# Mutating an antibody Fv against an oxygenase ferredoxin subunit

The target is a non-heme iron oxygenase ferredoxin subunit from Alphaproteobacteria.

Target sequence: MSRTGHVELWITVATQSKLAPGQILGLRIGDRHIAIYNVDGEYFATNNVCTHAFALLHEGYLDGHVIECPLHGGCFDIRNGEGLGAPIIHDLKTYETRIVGDDIQIRLPSE

Starting Fv, numbered sequentially along each chain: VH: EVQLVESGGGLVQPGGSLRLSCAASGFTYTNYQDHWVRQAPGKGLEWVAATKPGSGYTTYADSVKGRFTISADTSKNTAYLQMNSLRAEDTAVYYCARKVLDEGILRMYWGQGTLVTVSS VL: DIQMTQSPSSLSASVGDRVTITCRASQSIFDLLAWYQQKPGKAPKLLIYSADTLESGVPSRFSGSRSGTDFTLTISSLQPEDFATYYCQQLLGSTTFGQGTKVEIK

This is the structural model for those sequences.
Amino acid sequence: MSRTGHVELWITVATQSKLAPGQILGLRIGDRHIAIYNVDGEYFATNNVCTHAFALLHEGYLDGHVIECPLHGGCFDIRNGEGLGAPIIHDLKTYETRIVGDDIQIRLPSE
Amino acid sequence: EVQLVESGGGLVQPGGSLRLSCAASGFTYTNYQDHWVRQAPGKGLEWVAATKPGSGYTTYADSVKGRFTISADTSKNTAYLQMNSLRAEDTAVYYCARKVLDEGILRMYWGQGTLVTVSS
Amino acid sequence: DIQMTQSPSSLSASVGDRVTITCRASQSIFDLLAWYQQKPGKAPKLLIYSADTLESGVPSRFSGSRSGTDFTLTISSLQPEDFATYYCQQLLGSTTFGQGTKVEIK
């Protein structure tokens, strides 16, 4: 539930049937490149570009809540965006997710 | 406005060395890579090297591996290209470029270039 | 490495013509592709980023599009200042460029 004075934008990014467990969906919303992850029916969202190698994370390797960049093996925790050791020096931006009916939604700040 | 300014180009004999500098100003972004791209006379753009300052990440084109070294000094907001064992085919305009990741957007900013001529 | 195949290598056109230049990536790069214009003695100038987004200050006669790994730069009505060489660039990893397209006056 949003607090007063803050404009929140919930965007539908997919239906649940379109993103199976273990899959990652890469999308562009406006100018933002975003990845959506399904981990055992729980959904997470991050920026889609690895902060080190500038490769696409939706093409990487998901193991539990850890996303490994496909280019240089940098890893992030998708729950909070934390870089998990070298070579990562910049954390990954994350977005809140929710399910409304069959819709997977993410929360974007008002532009 | 953001700006990249290259310096250090000039005339050098084969086998010689030069060090190029790229001074950056006006950038507020903290997540970036510094790149060198060259263009031989009448030819296309050729990527040369990249570094992500602070991370130890460096990469090189095969044509320059073992001869060129890219580095950066984040306190001076400056990238460098040390060019050793220069050859005639290294003659080119060398551009500094900064690849920036901002809010999930990748963009590249360019300097004006500096000419390196390798000739007897 | 991701190879960018740009075509044509050159073309001749008249003022007012519609010009189309293509790049194909050897593997998925999503929309992480930029288009540049370069005039002799000058650095490349950004026209389009993220495949289809017009850079600020670039005339609206320029547009970009993507279909899978195929990318297109279009100039809807060529102007005298548009005679230049155009490059595509993929922005993943170490980055790579197309070979360039020289647009010449007919």

All structures and outcomes here are predicted by computer rather than measured.

## Step 1

Heavy Gly54 grazes target Ile89, and heavy Leu101 rests on target Val49, Thr51 and Phe54. What do heavy G54T and L101I do?

Result: A large predicted loss, with no reliable placement of the Fv. Either β-branched side chain might fit poorly. The starting design remains the incumbent.

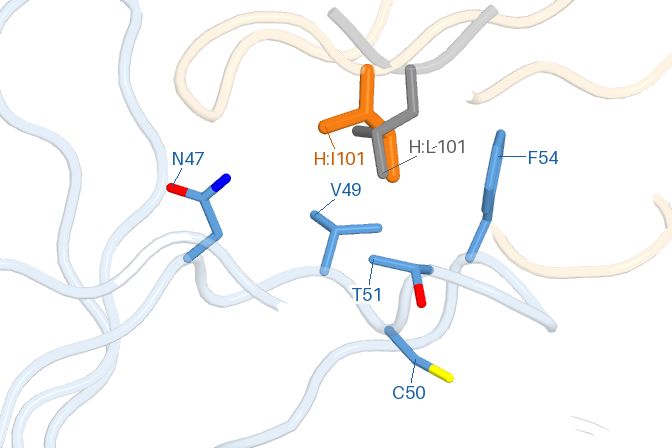
Heavy L101I near target Val49, Thr51 and Phe54, with the old side chain gray, the new one orange and target residues blue. Throughout, dashed lines are the polar contacts of just the one model drawn; the description keeps to bonds found in a majority of the models.

## Step 2

Light Phe30 lies against target Gly26, Leu27, His33 and Leu56. How does light F30L fare with heavy L101P, beside target Phe54?

Result: The pair is far inferior by the score. No dependable complex emerges, though proline could plausibly distort CDR-H3.

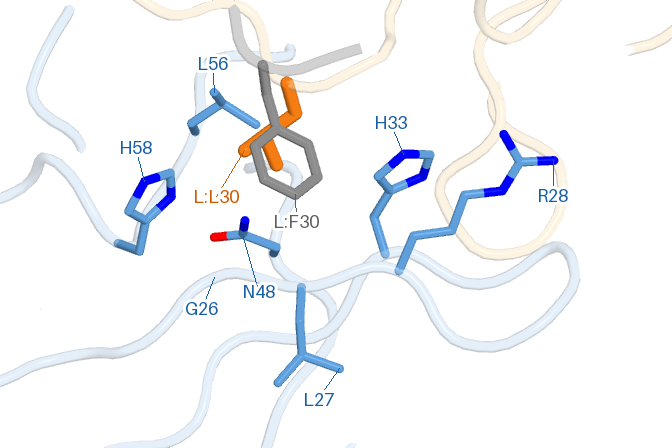
Light F30L near target Gly26, Leu27, His33 and Leu56.

## Step 3

Heavy Lys52 hydrogen-bonds to the target's Thr51 backbone and touches its His52 and Ile89; heavy Leu106 meets target Phe54. What follows from heavy K52Q and L106F with light F30T?

Result: The predicted loss is large. The binding mode is uncertain, so contacts cannot explain it.

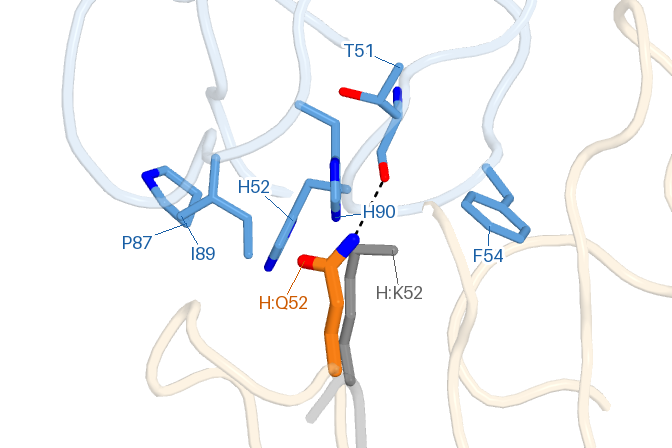
Heavy K52Q near target Thr51, His52 and Ile89.

## Step 4

The backbone of light Ser50 hydrogen-bonds to target Arg28. What if light S50D accompanies heavy K52L and L106D, facing target Thr51 and Phe54 respectively?

Result: This variant is far inferior by the score and cannot be placed reliably. Burying aspartate against a phenyl ring may be one cost.

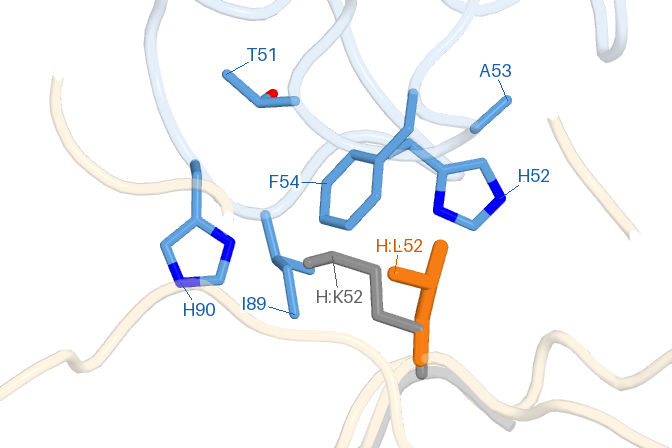
Heavy K52L, overlaid on the incumbent's pose, near target Thr51, His52 and Ile89.

## Step 5

The backbone of heavy Thr30 hydrogen-bonds to target His90. Heavy Gln33 bonds to the target's His52 backbone and touches its Phe54. How do heavy T30N and Q33T fare with light F30L?

Result: A predicted loss. Heavy Asn30 keeps its bond, while heavy Thr33 retains only the packing. Light Leu30 leaves target Gly26, Leu27 and His33, sitting against Leu56 and His58.

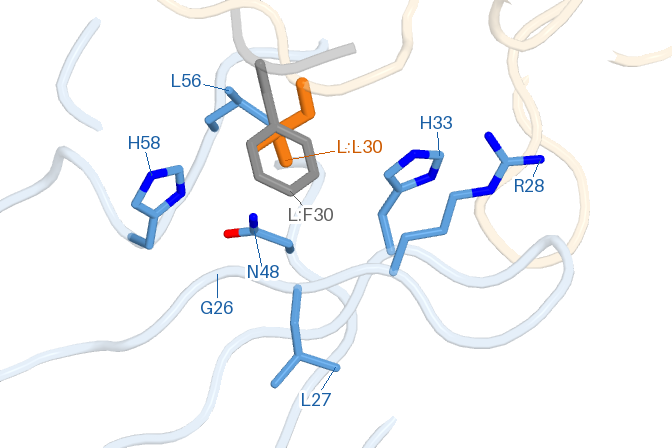
Light F30L near target Gly26, His33, Leu56 and His58.

## Step 6

What about heavy T30N and Q33T alone, at those same contacts with target His90, His52 and Phe54?

Result: The variant is about level with the incumbent, which stays. The bond to target His52 disappears, as does a salt bridge from heavy Glu103 to target Lys93, so both seem dispensable. This points to light F30L as the liability in step 5.

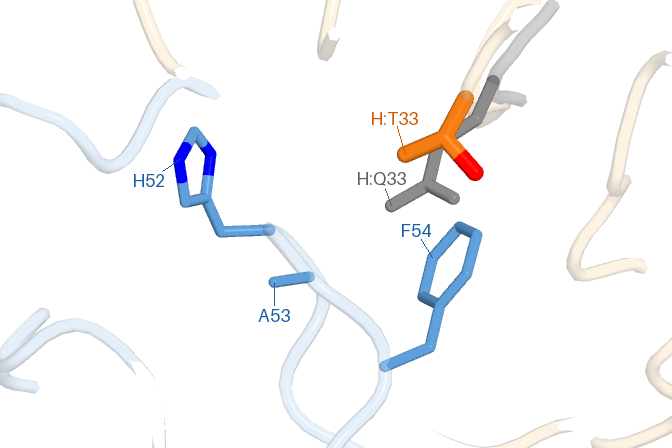
Heavy Q33T near target His52, Ala53 and Phe54.

## Step 7

Light Leu32 touches target His33 and Leu56, while light Leu33 has no stable target contact. What comes of light L32F and L33V with heavy Q33I, beside target His52 and Phe54?

Result: A predicted gain, and a new incumbent. Heavy Ile33 gives up the hydrogen bond and lies against target Ala53 and Phe54, while light Phe32 additionally reaches target Val49. Fuller nonpolar packing probably helps, though no mutation is isolated.

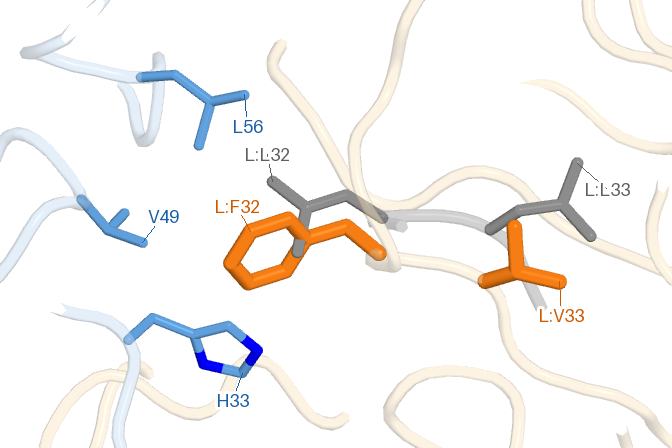
Light L32F and L33V, with target His33, Val49 and Leu56.

## Step 8

Light Thr53 hydrogen-bonds to target Arg28, and heavy Gly54 only brushes target Ile89. How do light T53R and heavy G54E compare?

Result: They are superior by the score and are carried forward. Heavy Glu54 leans on target His90 and hydrogen-bonds to it. Light Arg53 forms a salt bridge with target Asp31 and bonds to the target's Gly30 backbone. These additions apparently outweigh repulsion from nearby target Arg28.

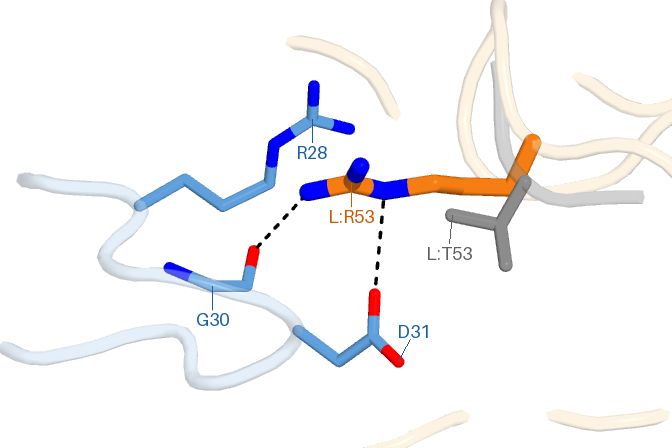
Light T53R near target Arg28, Gly30 and Asp31.

## Step 9

Light Asp31 makes a salt bridge with target Arg28 and a hydrogen bond with target His33. Light Arg53 pairs with target Asp31, and heavy Ile33 touches target Phe54. What do light D31E and R53N do with heavy I33M?

Result: The predicted loss is large. Heavy Met33 still packs and light Asn53 makes hydrogen bonds, but light Glu31 merely touches target Arg28. Losing both salt bridges is a likely cause.

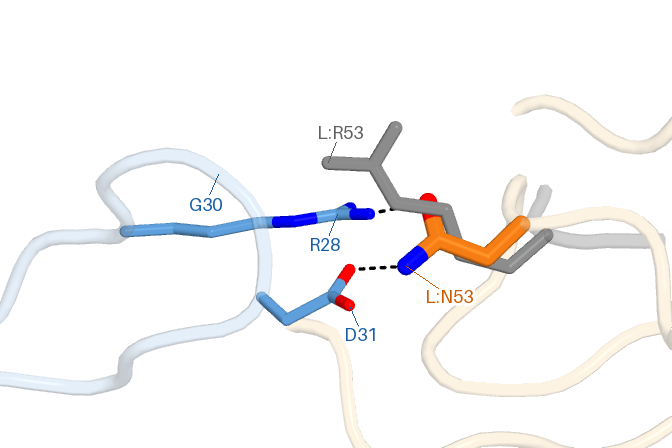
Light R53N near target Arg28, Gly30 and Asp31.

## Step 10

Heavy Leu106 contacts target Phe54, light Asp52 pairs with target Arg28, and light Leu92 touches target Leu56. How do heavy L106W and light D52N and L92M fare?

Result: They are far inferior by the score, with no trustworthy pose. Tryptophan's bulk or the missing negative charge could be responsible.

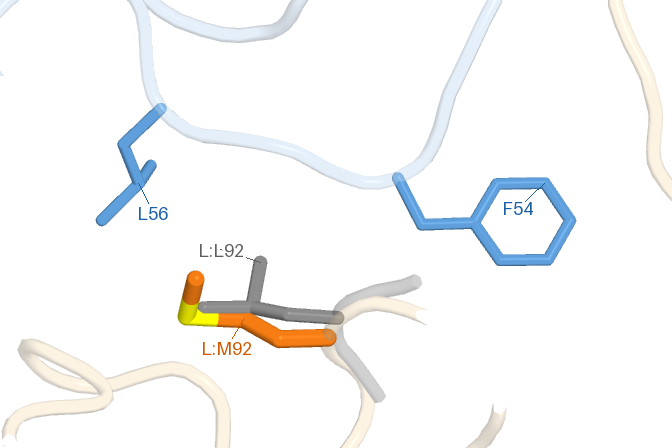
Light L92M near target Phe54 and Leu56.

## Step 11

Heavy Glu54 engages target His90, and light Asp31 engages target Arg28 and His33. What follows from heavy E54G with light D31A?

Result: A large predicted loss. Heavy Gly54 makes no lasting contact, and light Ala31 only rests against target Arg28. Either missing carboxylate, or both, may matter.

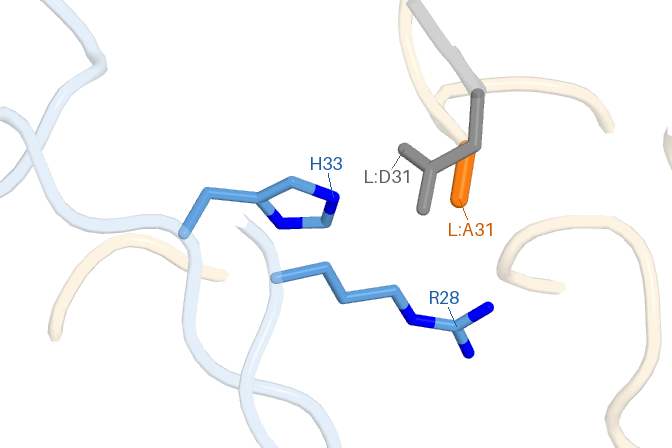
Light D31A near target Arg28 and His33.

## Step 12

Heavy Thr30 now only skims target His90, which heavy Glu54 hydrogen-bonds. What is the effect of heavy T30K and E54S?

Result: By the score, the pair is inferior. Heavy Lys30 hardly reaches target His90, and heavy Ser54 just grazes target Ile89. With step 11, this suggests the glutamate's reach is useful, although neither step changes it alone.

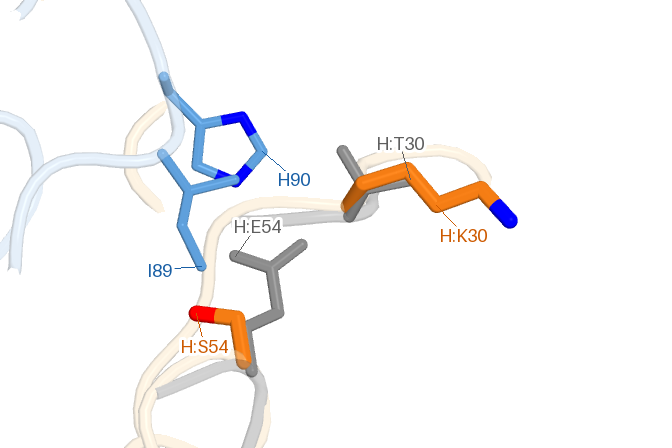
Heavy E54S and T30K near target Ile89 and His90.

## Step 13

Heavy Tyr32 brushes target Phe54, heavy Lys52 bonds to the target's Thr51 backbone, and light Phe30 covers target Gly26 through Arg28 and His33. What do heavy Y32F and K52R do with light F30L?

Result: A predicted loss. Heavy Arg52 adds a bond to the target's His52 backbone, while heavy Phe32 has no persistent contact. Light Leu30 shifts to target Leu56 and His58, and light Asp31 releases target His33. As in step 5, the leucine is a suspect.

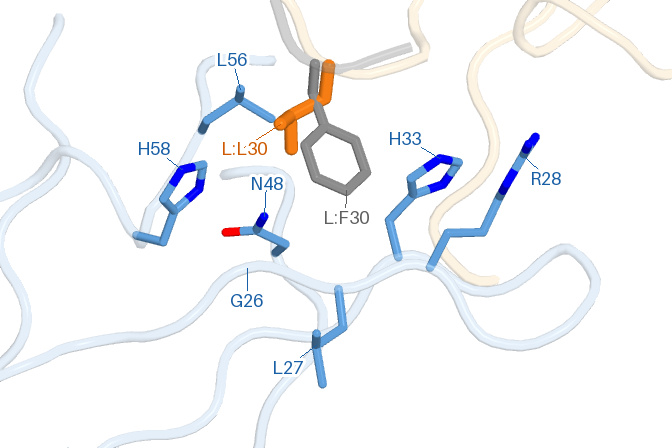
Light F30L near target Arg28, His33, Leu56 and His58.

## Step 14

Heavy Lys99 rests on target Phe54, and heavy Gly104 lightly touches target His33, Asn47 and Val49. How do heavy K99L and G104S fare with light F30E, which replaces the ring over target Gly26 through Arg28 and His33?

Result: The variant is superior by the score and becomes the incumbent. Heavy Leu99 keeps the Phe54 contact without a charge. Heavy Ser104 hydrogen-bonds with target His33 and fits against it and Asn47. Light Glu30 moves to target Leu56 and His58, and light Asp31 releases target His33, just as in step 13. The gain may therefore come from the heavy mutations, or from glutamate's charge; contacts cannot decide.

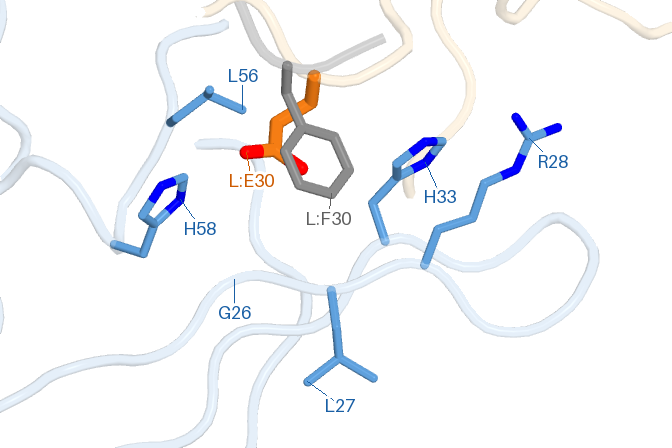
Light F30E near target Arg28, His33, Leu56 and His58.

## Step 15

Heavy Ile33 touches target Phe54, heavy Ser104 engages target His33 and Asn47, and light Phe32 covers target His33, Val49 and Leu56. What comes of heavy I33Q and S104G with light F32V?

Result: A predicted loss, so the incumbent stays. Heavy Gln33 regains its bond to target His52, but heavy Gly104 keeps only a backbone bond to target His33, and light Val32 scarcely reaches the target. Thinner packing is the likely cost.

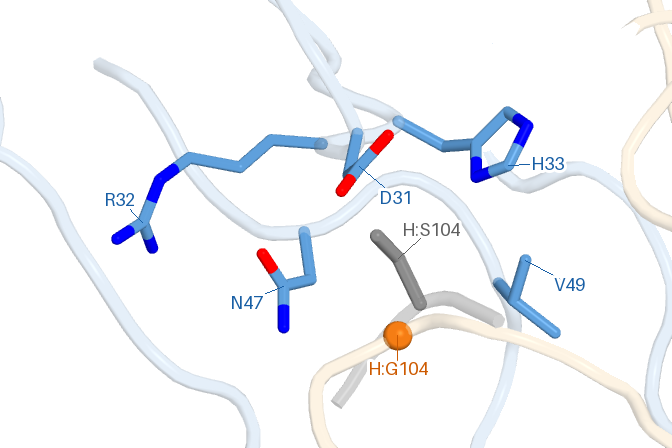
Heavy S104G near target His33, Asn47 and Val49.

## What the predictions favor

The best design comes from step 14 and is far superior to the start by the score, with a confidently predicted interface. It carries heavy Q33I, G54E, K99L and G104S, and light F30E, L32F, L33V and T53R.

Final Fv: VH: EVQLVESGGGLVQPGGSLRLSCAASGFTYTNYIDHWVRQAPGKGLEWVAATKPESGYTTYADSVKGRFTISADTSKNTAYLQMNSLRAEDTAVYYCARLVLDESILRMYWGQGTLVTVSS VL: DIQMTQSPSSLSASVGDRVTITCRASQSIEDFVAWYQQKPGKAPKLLIYSADRLESGVPSRFSGSRSGTDFTLTISSLQPEDFATYYCQQLLGSTTFGQGTKVEIK

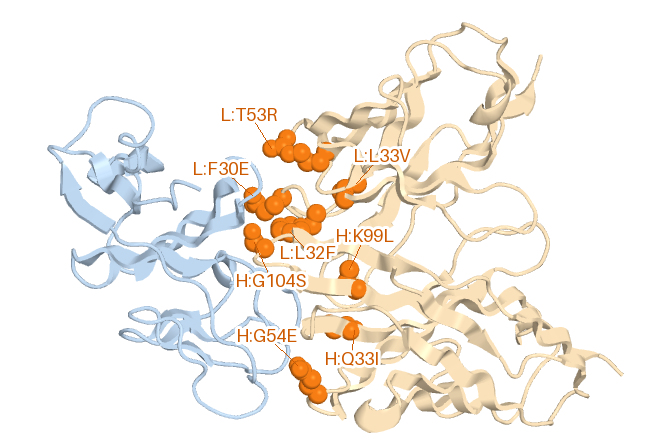
The final complex, with the target pale blue, the binder pale orange and side chains that differ from the start as orange spheres.

The predictions favor nonpolar cover for target Phe54, Val49 and Leu56, supplied by heavy Ile33, Leu99, Leu101 and Leu106 and light Phe32 and Leu92. Around this patch they favor matched charges: light Asp31 and Asp52 for target Arg28, and light Arg53 for target Asp31. Hydrogen-bonding side chains complete the interface, with heavy Asn31 and Lys52 at the target's Thr51 backbone, heavy Ser55 and Tyr57 at its His52 and His72, heavy Glu54 at its His90, and heavy Ser104 at its His33.

They disfavor leucine at light position 30, although an aromatic ring is not essential there. Variants that break the light-chain salt bridges or shorten heavy Glu54 or light Phe32 all show predicted losses, and every variant altering heavy Leu101 or Leu106 lacks a reliable pose. Because these mutations come in groups, the case against any single one remains an inference.